# Mutational analysis of a minibinder against an HTH marR-type domain-containing protein

The target was a bacterial HTH marR-type domain-containing protein.

Target sequence: MTSPEDSSDHSDNLSEEDLIRAFDSMFLSMMRFTKKQILEESIHQSVITPPQFGLLCCLVHTGSQTMKELSERMDLTHGASTGLVDRLHKLGLVSRDRSSEDRRVVHVEITPEGQQLIQRIDQRRHAILRKIVSHLTPEERRLMLKIDSIVKEKLMNHVE

Starting binder sequence: SDRYIDRILDFYRRRYGVSDRVYDLLRRFLRFQARNRFISFYDAMFYFLWYLIENGDFDDEDDDRFFLGVLLHYFLLRLRRR

This is the structural model for those sequences.
Amino acid sequence: MTSPEDSSDHSDNLSEEDLIRAFDSMFLSMMRFTKKQILEESIHQSVITPPQFGLLCCLVHTGSQTMKELSERMDLTHGASTGLVDRLHKLGLVSRDRSSEDRRVVHVEITPEGQQLIQRIDQRRHAILRKIVSHLTPEERRLMLKIDSIVKEKLMNHVE
Amino acid sequence: SDRYIDRILDFYRRRYGVSDRVYDLLRRFLRFQARNRFISFYDAMFYFLWYLIENGDFDDEDDDRFFLGVLLHYFLLRLRRR
């Protein structure tokens, strides 16, 4: 099945405004598809908050952190970061250990249960992405990768 | 400075509305993301949708547009400034 697009139609009759609308619509459609997938499997149970999720992701990426380091990374007061950690500790998702070198220093580390939670979230996310990709033909997947490369080249060259 | 995050959130809240709870949660998350760049736009979108749906509801079209508007605006500004 071939596209009806005329190969001689190299002239761009799409306005910049049309392309902007297409980008906005594409992101909205992706979000709504994701929302539909989550709703179909929702059991309406409490999950950790988005800031708590971010903290766990940080620990997976960096390993053990002191409370001071976490406060700085999260741009939070010591009290606010302690509250996030307290909640996660109560849920068994992180552990806290005092430094043997300085008892005022508290190290925070993700537990095996916390790692399992992050893995389940990641598996769920990837399953939704696989569904999105499964709707694309091999040629459409190649075009998506080409667009990704172009965006990285044109936009990331302005990033230090 | 992180006050541009507040400006983005306030701009979209005025247009679409959102509870103080969702506003504060997203604000704290974006401040974290500003210092730690390992969470992509889609990951942030996915987890926020999941959290809101599992703990309540997030069914209003205005919620959709608020959430998308804030995240896209924030991540595009991060790309341009870096």

All structures and outcomes described here are model predictions rather than experimental results.

## 1. N55S and R82P

Incorporating N55S and R82P was predicted to leave affinity essentially unchanged. Binder residue 55, in helix 3, exchanged a marginal contact with target Val47 for one with Ser46, while the terminal residue 82 stopped grazing target His158. Both positions appeared peripheral, and the starting binder was retained.

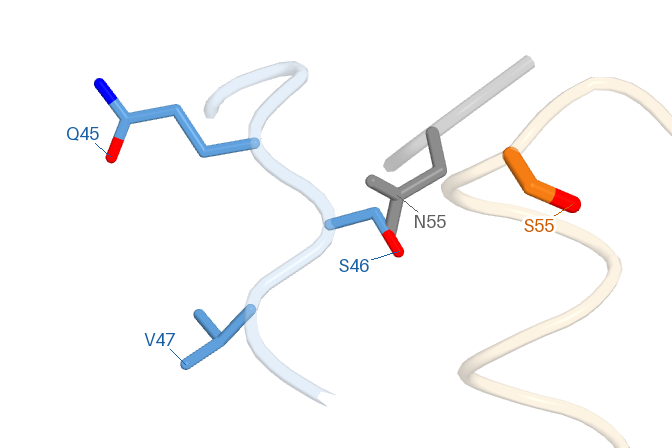
N55S beside target Gln45, Ser46 and Val47, with the old side chain gray, the new one orange and target residues blue. The close-ups each come from a single predicted structure, whose polar contacts are dashed; a bond that most other predictions lack is treated as absent in the text.

## 2. R35K

Predicted binding strength for the R35K mutant was level with the starting design. In helix 2, lysine preserved the salt bridge to target Asp75 but lost arginine's contact with Arg73 and its hydrogen bond to the Glu72 backbone. A positive charge may therefore have sufficed. The mutation was not kept.

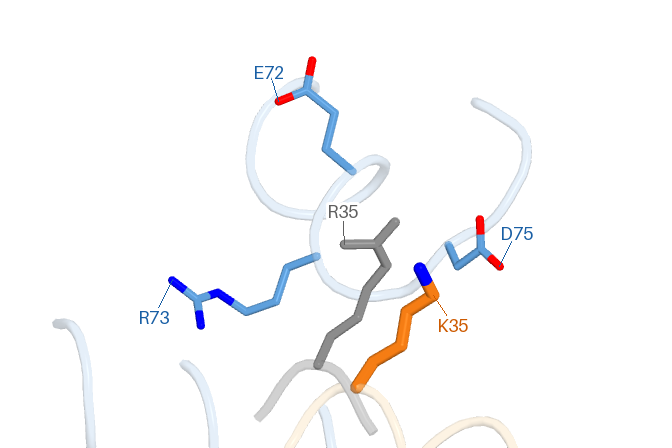
R35K with target Glu72, Arg73 and Asp75.

## 3. E54W

The next mutant carried E54W, which made no appreciable difference to modelled binding. Glu54, in helix 3, had touched target Ser42 and Val47 and hydrogen-bonded to the backbone of His44 and Gln45. Tryptophan instead lay against Glu41, His44 and Gln45, perhaps offsetting the lost bonds with a broader surface. The starting design remained in place.

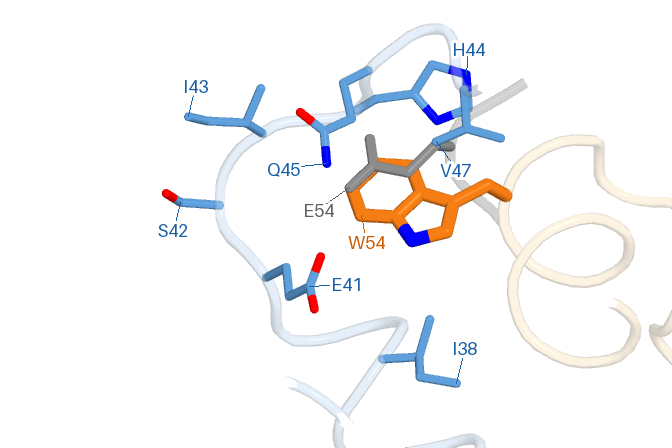
E54W beside target Glu41, Ser42, His44, Gln45 and Val47.

## 4. R37P and L68N

Introducing R37P and L68N was predicted to raise affinity, and this mutant became the best design so far. Binder loop residue 37 had no stable target contact before or after. In helix 4, Leu68 had met target Phe27, Leu28 and Met31, whereas asparagine retained only Leu28. Nearby, binder Asn36 and Phe38 gained contacts with target Gly54 and Arg73, respectively. Proline may have stiffened the loop favorably, but neither mutation was tested alone.

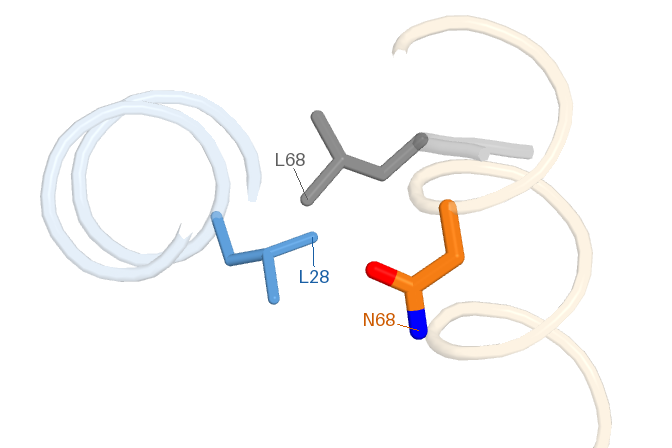
L68N beside target Leu28, with the old binder superimposed on the new pose.

## 5. R15S and E54A

Computed binding for the mutant carrying R15S and E54A matched the best design so far. Binder residue 15, in helix 1, made no lasting target contact in either form. Alanine gave up the hydrogen bonds from Glu54 to target Ser42 through Gln45 and only brushed Val47. The pose shifted, and new contacts from binder Leu25 and Phe29 to target Pro50 may have compensated. Neither mutation was retained.

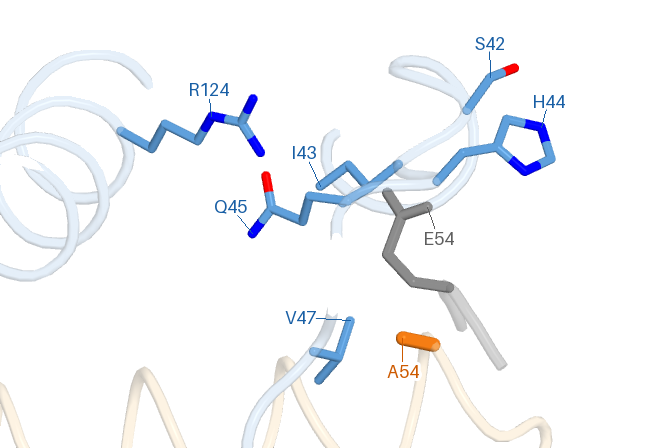
E54A beside target Ser42 through Gln45 and Val47.

## 6. E54W

E54W was then examined with R37P and L68N present. It weakened predicted binding and was discarded. Tryptophan rested against target His44, Gln45 and Ser46, the glutamate's hydrogen bonds disappeared, and the binder moved. Since alanine had lost the same bonds without penalty, accommodating the bulky ring in this setting was a more plausible cause.

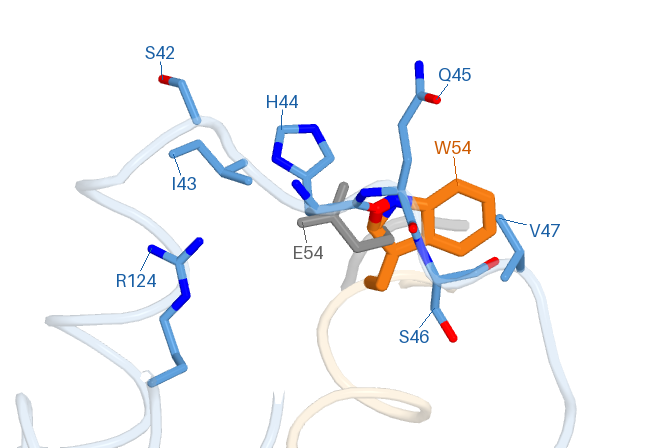
E54W with target Ser42 through Val47.

## 7. M45K

Incorporating M45K was expected to have little effect on affinity. The helix 3 methionine had touched target Met31, whereas lysine found no steady partner. The pose shifted and binder Phe32 gained contacts with target Gly54 and Met74, possibly balancing the loss. The mutation was not carried forward.

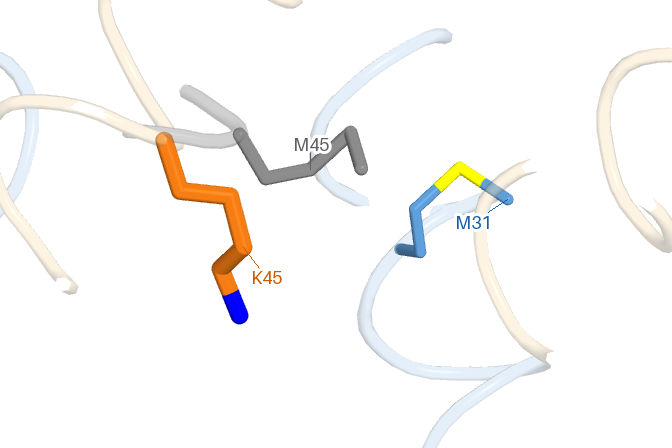
M45K near target Met31.

## 8. Y51M and E54W

Predicted binding for the mutant combining Y51M and E54W exceeded that of the best design so far, and both mutations were adopted. In helix 3, Tyr51 had covered target Val47 through Pro50, but methionine touched only Pro50. In a shifted pose, Trp54 now lay across Thr49, Pro50 and Pro51, whose proline rings suit an aromatic partner.

E54W alone had been unfavorable in the same background, so replacing the tyrosine may have opened this surface to tryptophan. Y51M was not tested by itself.

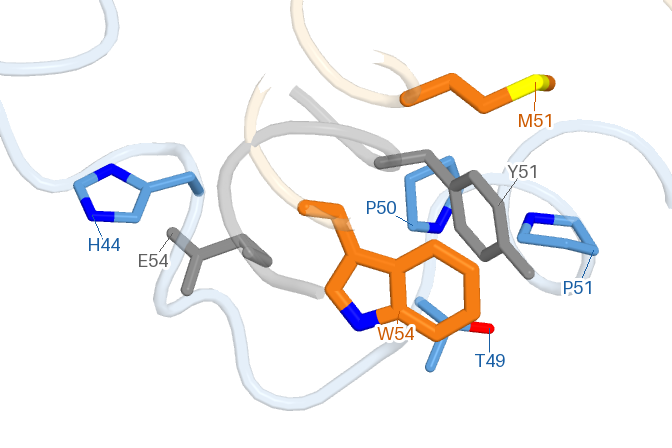
E54W and Y51M with target His44, Thr49, Pro50 and Pro51, the old binder superimposed on the new pose.

## 9. Y42R and F67P

The following mutant, with Y42R and F67P, bound more weakly in the model and was set aside. Tyr42, in helix 3, had hydrogen-bonded to target Thr34 and nestled against Arg125 and Leu129. Arginine lost these interactions and placed a positive charge near Arg125. Pro67 contacted target Met31 but could have distorted helix 4, so either mutation might have been responsible.

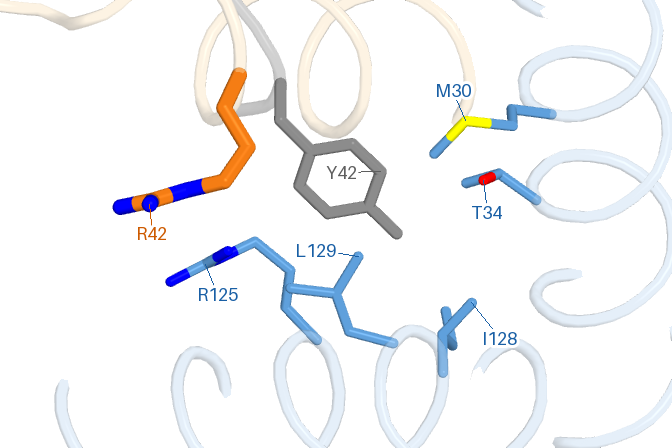
Y42R among target Thr34, Arg125 and Leu129.

## 10. L72Q

Introducing L72Q was predicted to leave affinity about the same. Like leucine, glutamine at this helix 4 position rested against target Phe27, suggesting that the contact tolerated a polar side chain of similar size. Leu72 was retained.

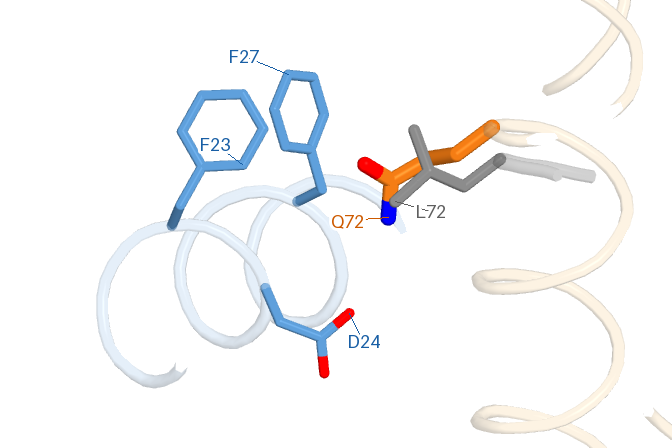
L72Q near target Phe23, Asp24 and Phe27.

## 11. N36E and F46E

Modelled binding for the mutant with N36E and F46E was far weaker than for the best design so far, and it was dropped. Binder loop residue Asn36 had hydrogen-bonded to the backbone and side chain of target Arg73. Phe46, in helix 3, had sat among target Ile38, Ile43, Ile121, Ile128 and Arg125.

The glutamates formed salt bridges with Arg73 and Arg125, respectively, but the isoleucine contacts vanished and the pose changed. Replacing an aromatic ring with a charge in this hydrophobic pocket was probably costly, although N36E may also have contributed.

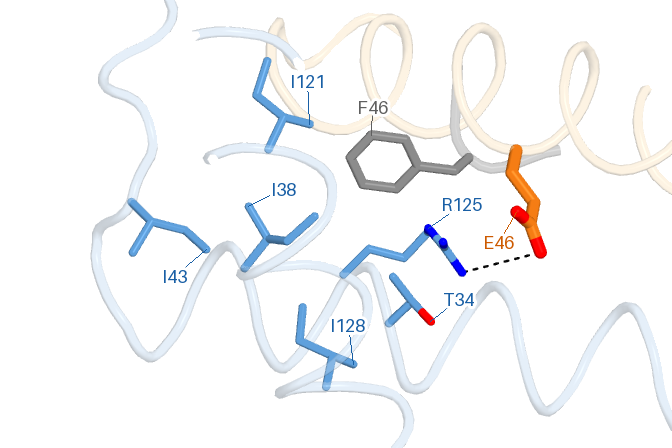
F46E among target Ile38, Ile43, Ile121, Arg125 and Ile128.

## 12. I39R

The next mutation, I39R, strengthened predicted binding and yielded a new best design so far. Ile39, in the loop before helix 3, had lacked a consistent target contact. Arginine reached target Asp122 and formed a salt bridge, which apparently outweighed its proximity to the similarly charged Arg125.

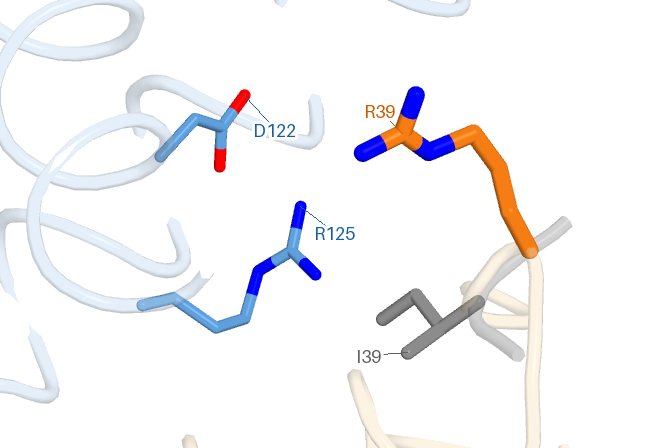
I39R with target Asp122 and Arg125.

## 13. L52M and L72Q

Incorporating L52M and L72Q was predicted to reduce affinity, and neither was kept. Binder residue 52, in helix 3, lost its faint contact with target Lys35, while Gln72 remained against Phe27 and added a hydrogen bond to Asp24. The earlier neutrality of L72Q cast suspicion on L52M, but the background had changed, and these contacts offered no clear explanation.

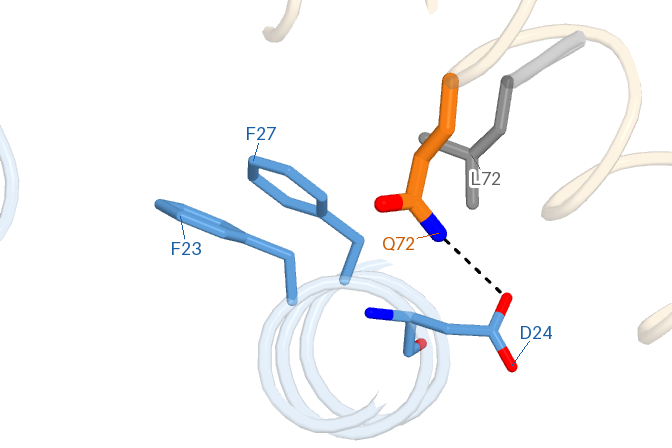
L72Q beside target Phe23, Asp24 and Phe27.

## 14. V70A

Computed binding for the V70A mutant fell below that of the best design so far, so valine stayed. Neither side chain at this helix 4 position engaged the target. Nevertheless, the pose shifted, separating binder Phe32 from target Met74 and loosening the hold of binder Arg35 on Arg73 and Asp75. Valine may have supported the interface indirectly through the binder's fold.

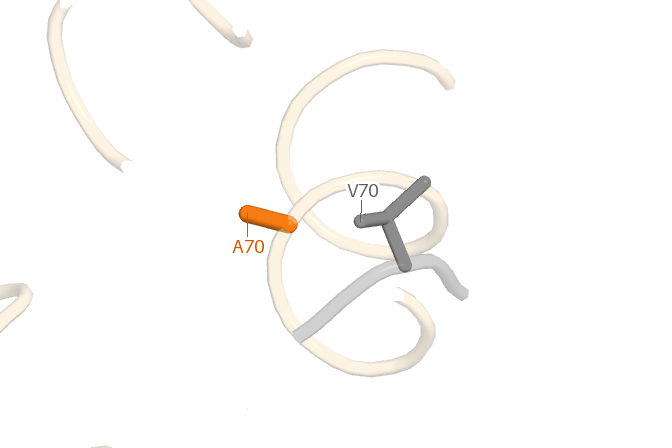
V70A, with no target residue near enough to be drawn.

## 15. F58G and D64F

F58G and D64F were examined together. They lowered predicted affinity and were not adopted. In the binder loop, glycine kept the backbone hydrogen bond to target Lys35 but lost phenylalanine's contact with Leu39. In helix 4, Phe64 touched target Leu28, Met31, Arg32 and Lys35 but forfeited aspartate's salt bridges to the last two. Lost charge pairing, lost hydrophobic contact or a more flexible loop could each have mattered.

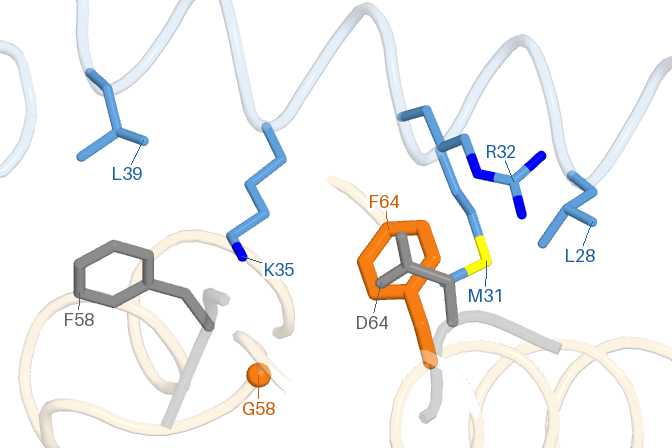
D64F and F58G with target Leu28, Met31, Arg32, Lys35 and Leu39.

## 16. F67I and L72Q

Introducing F67I and L72Q was expected to leave affinity largely unaltered, and neither was retained. In helix 4, isoleucine maintained the contact with target Met31, suggesting that an aromatic ring was unnecessary. Gln72 again touched target Phe27 and hydrogen-bonded to Asp24, without net benefit.

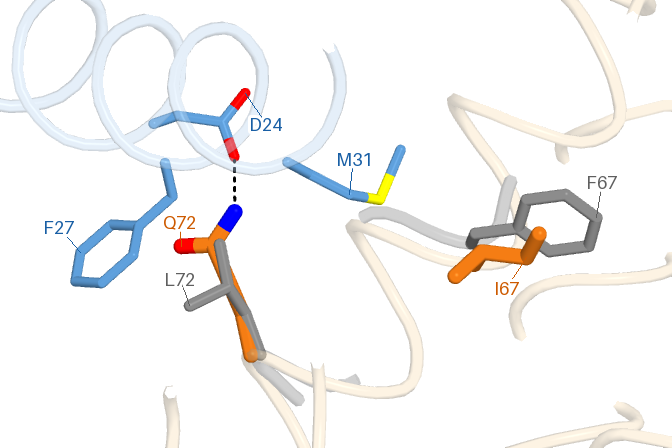
L72Q and F67I with target Asp24, Phe27 and Met31.

## Final design and interface requirements

The best design overall was mutant 12, which carried R37P, I39R, Y51M, E54W and L68N. It was predicted to bind far more strongly than the starting design, with a confidently modelled interface.

Final binder sequence: SDRYIDRILDFYRRRYGVSDRVYDLLRRFLRFQARNPFRSFYDAMFYFLWMLIWNGDFDDEDDDRFFNGVLLHYFLLRLRRR

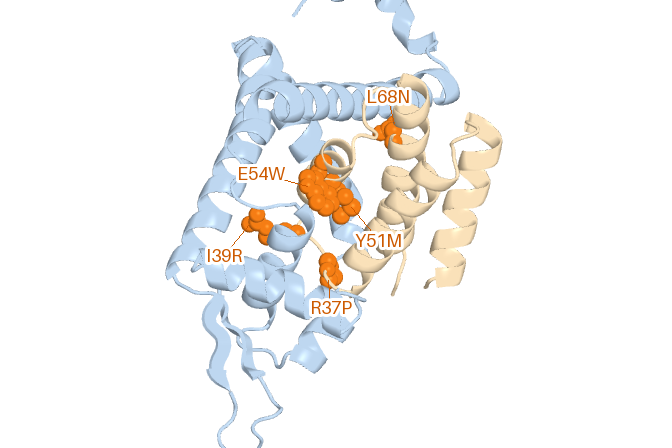
The final complex, with the target pale blue, the binder pale orange and side chains differing from the start as orange spheres.

The predictions favored an interface centered on hydrophobic residues of binder helix 3: Phe46 in the target's isoleucine pocket, Tyr42 against Thr34 and Leu129, and Trp54, accompanied by Met51, over Pro50 and Pro51. Around this core, they favored complementary charges, with Arg39 facing target Asp122, arginine or lysine at position 35 facing Asp75, and Asp64 facing Arg32 and Lys35. The preferred design also kept Asn36 hydrogen-bonded to target Arg73 and included Pro37 and Asn68, whose contributions were not separated.

The models argued against shrinking binder Val70 or introducing Trp54 while Tyr51 remained. More tentatively, because the evidence came from paired mutations, they disfavored charges at binder positions 36, 42 and 46, proline at 67, methionine at 52, glycine at 58 and loss of the acid at 64.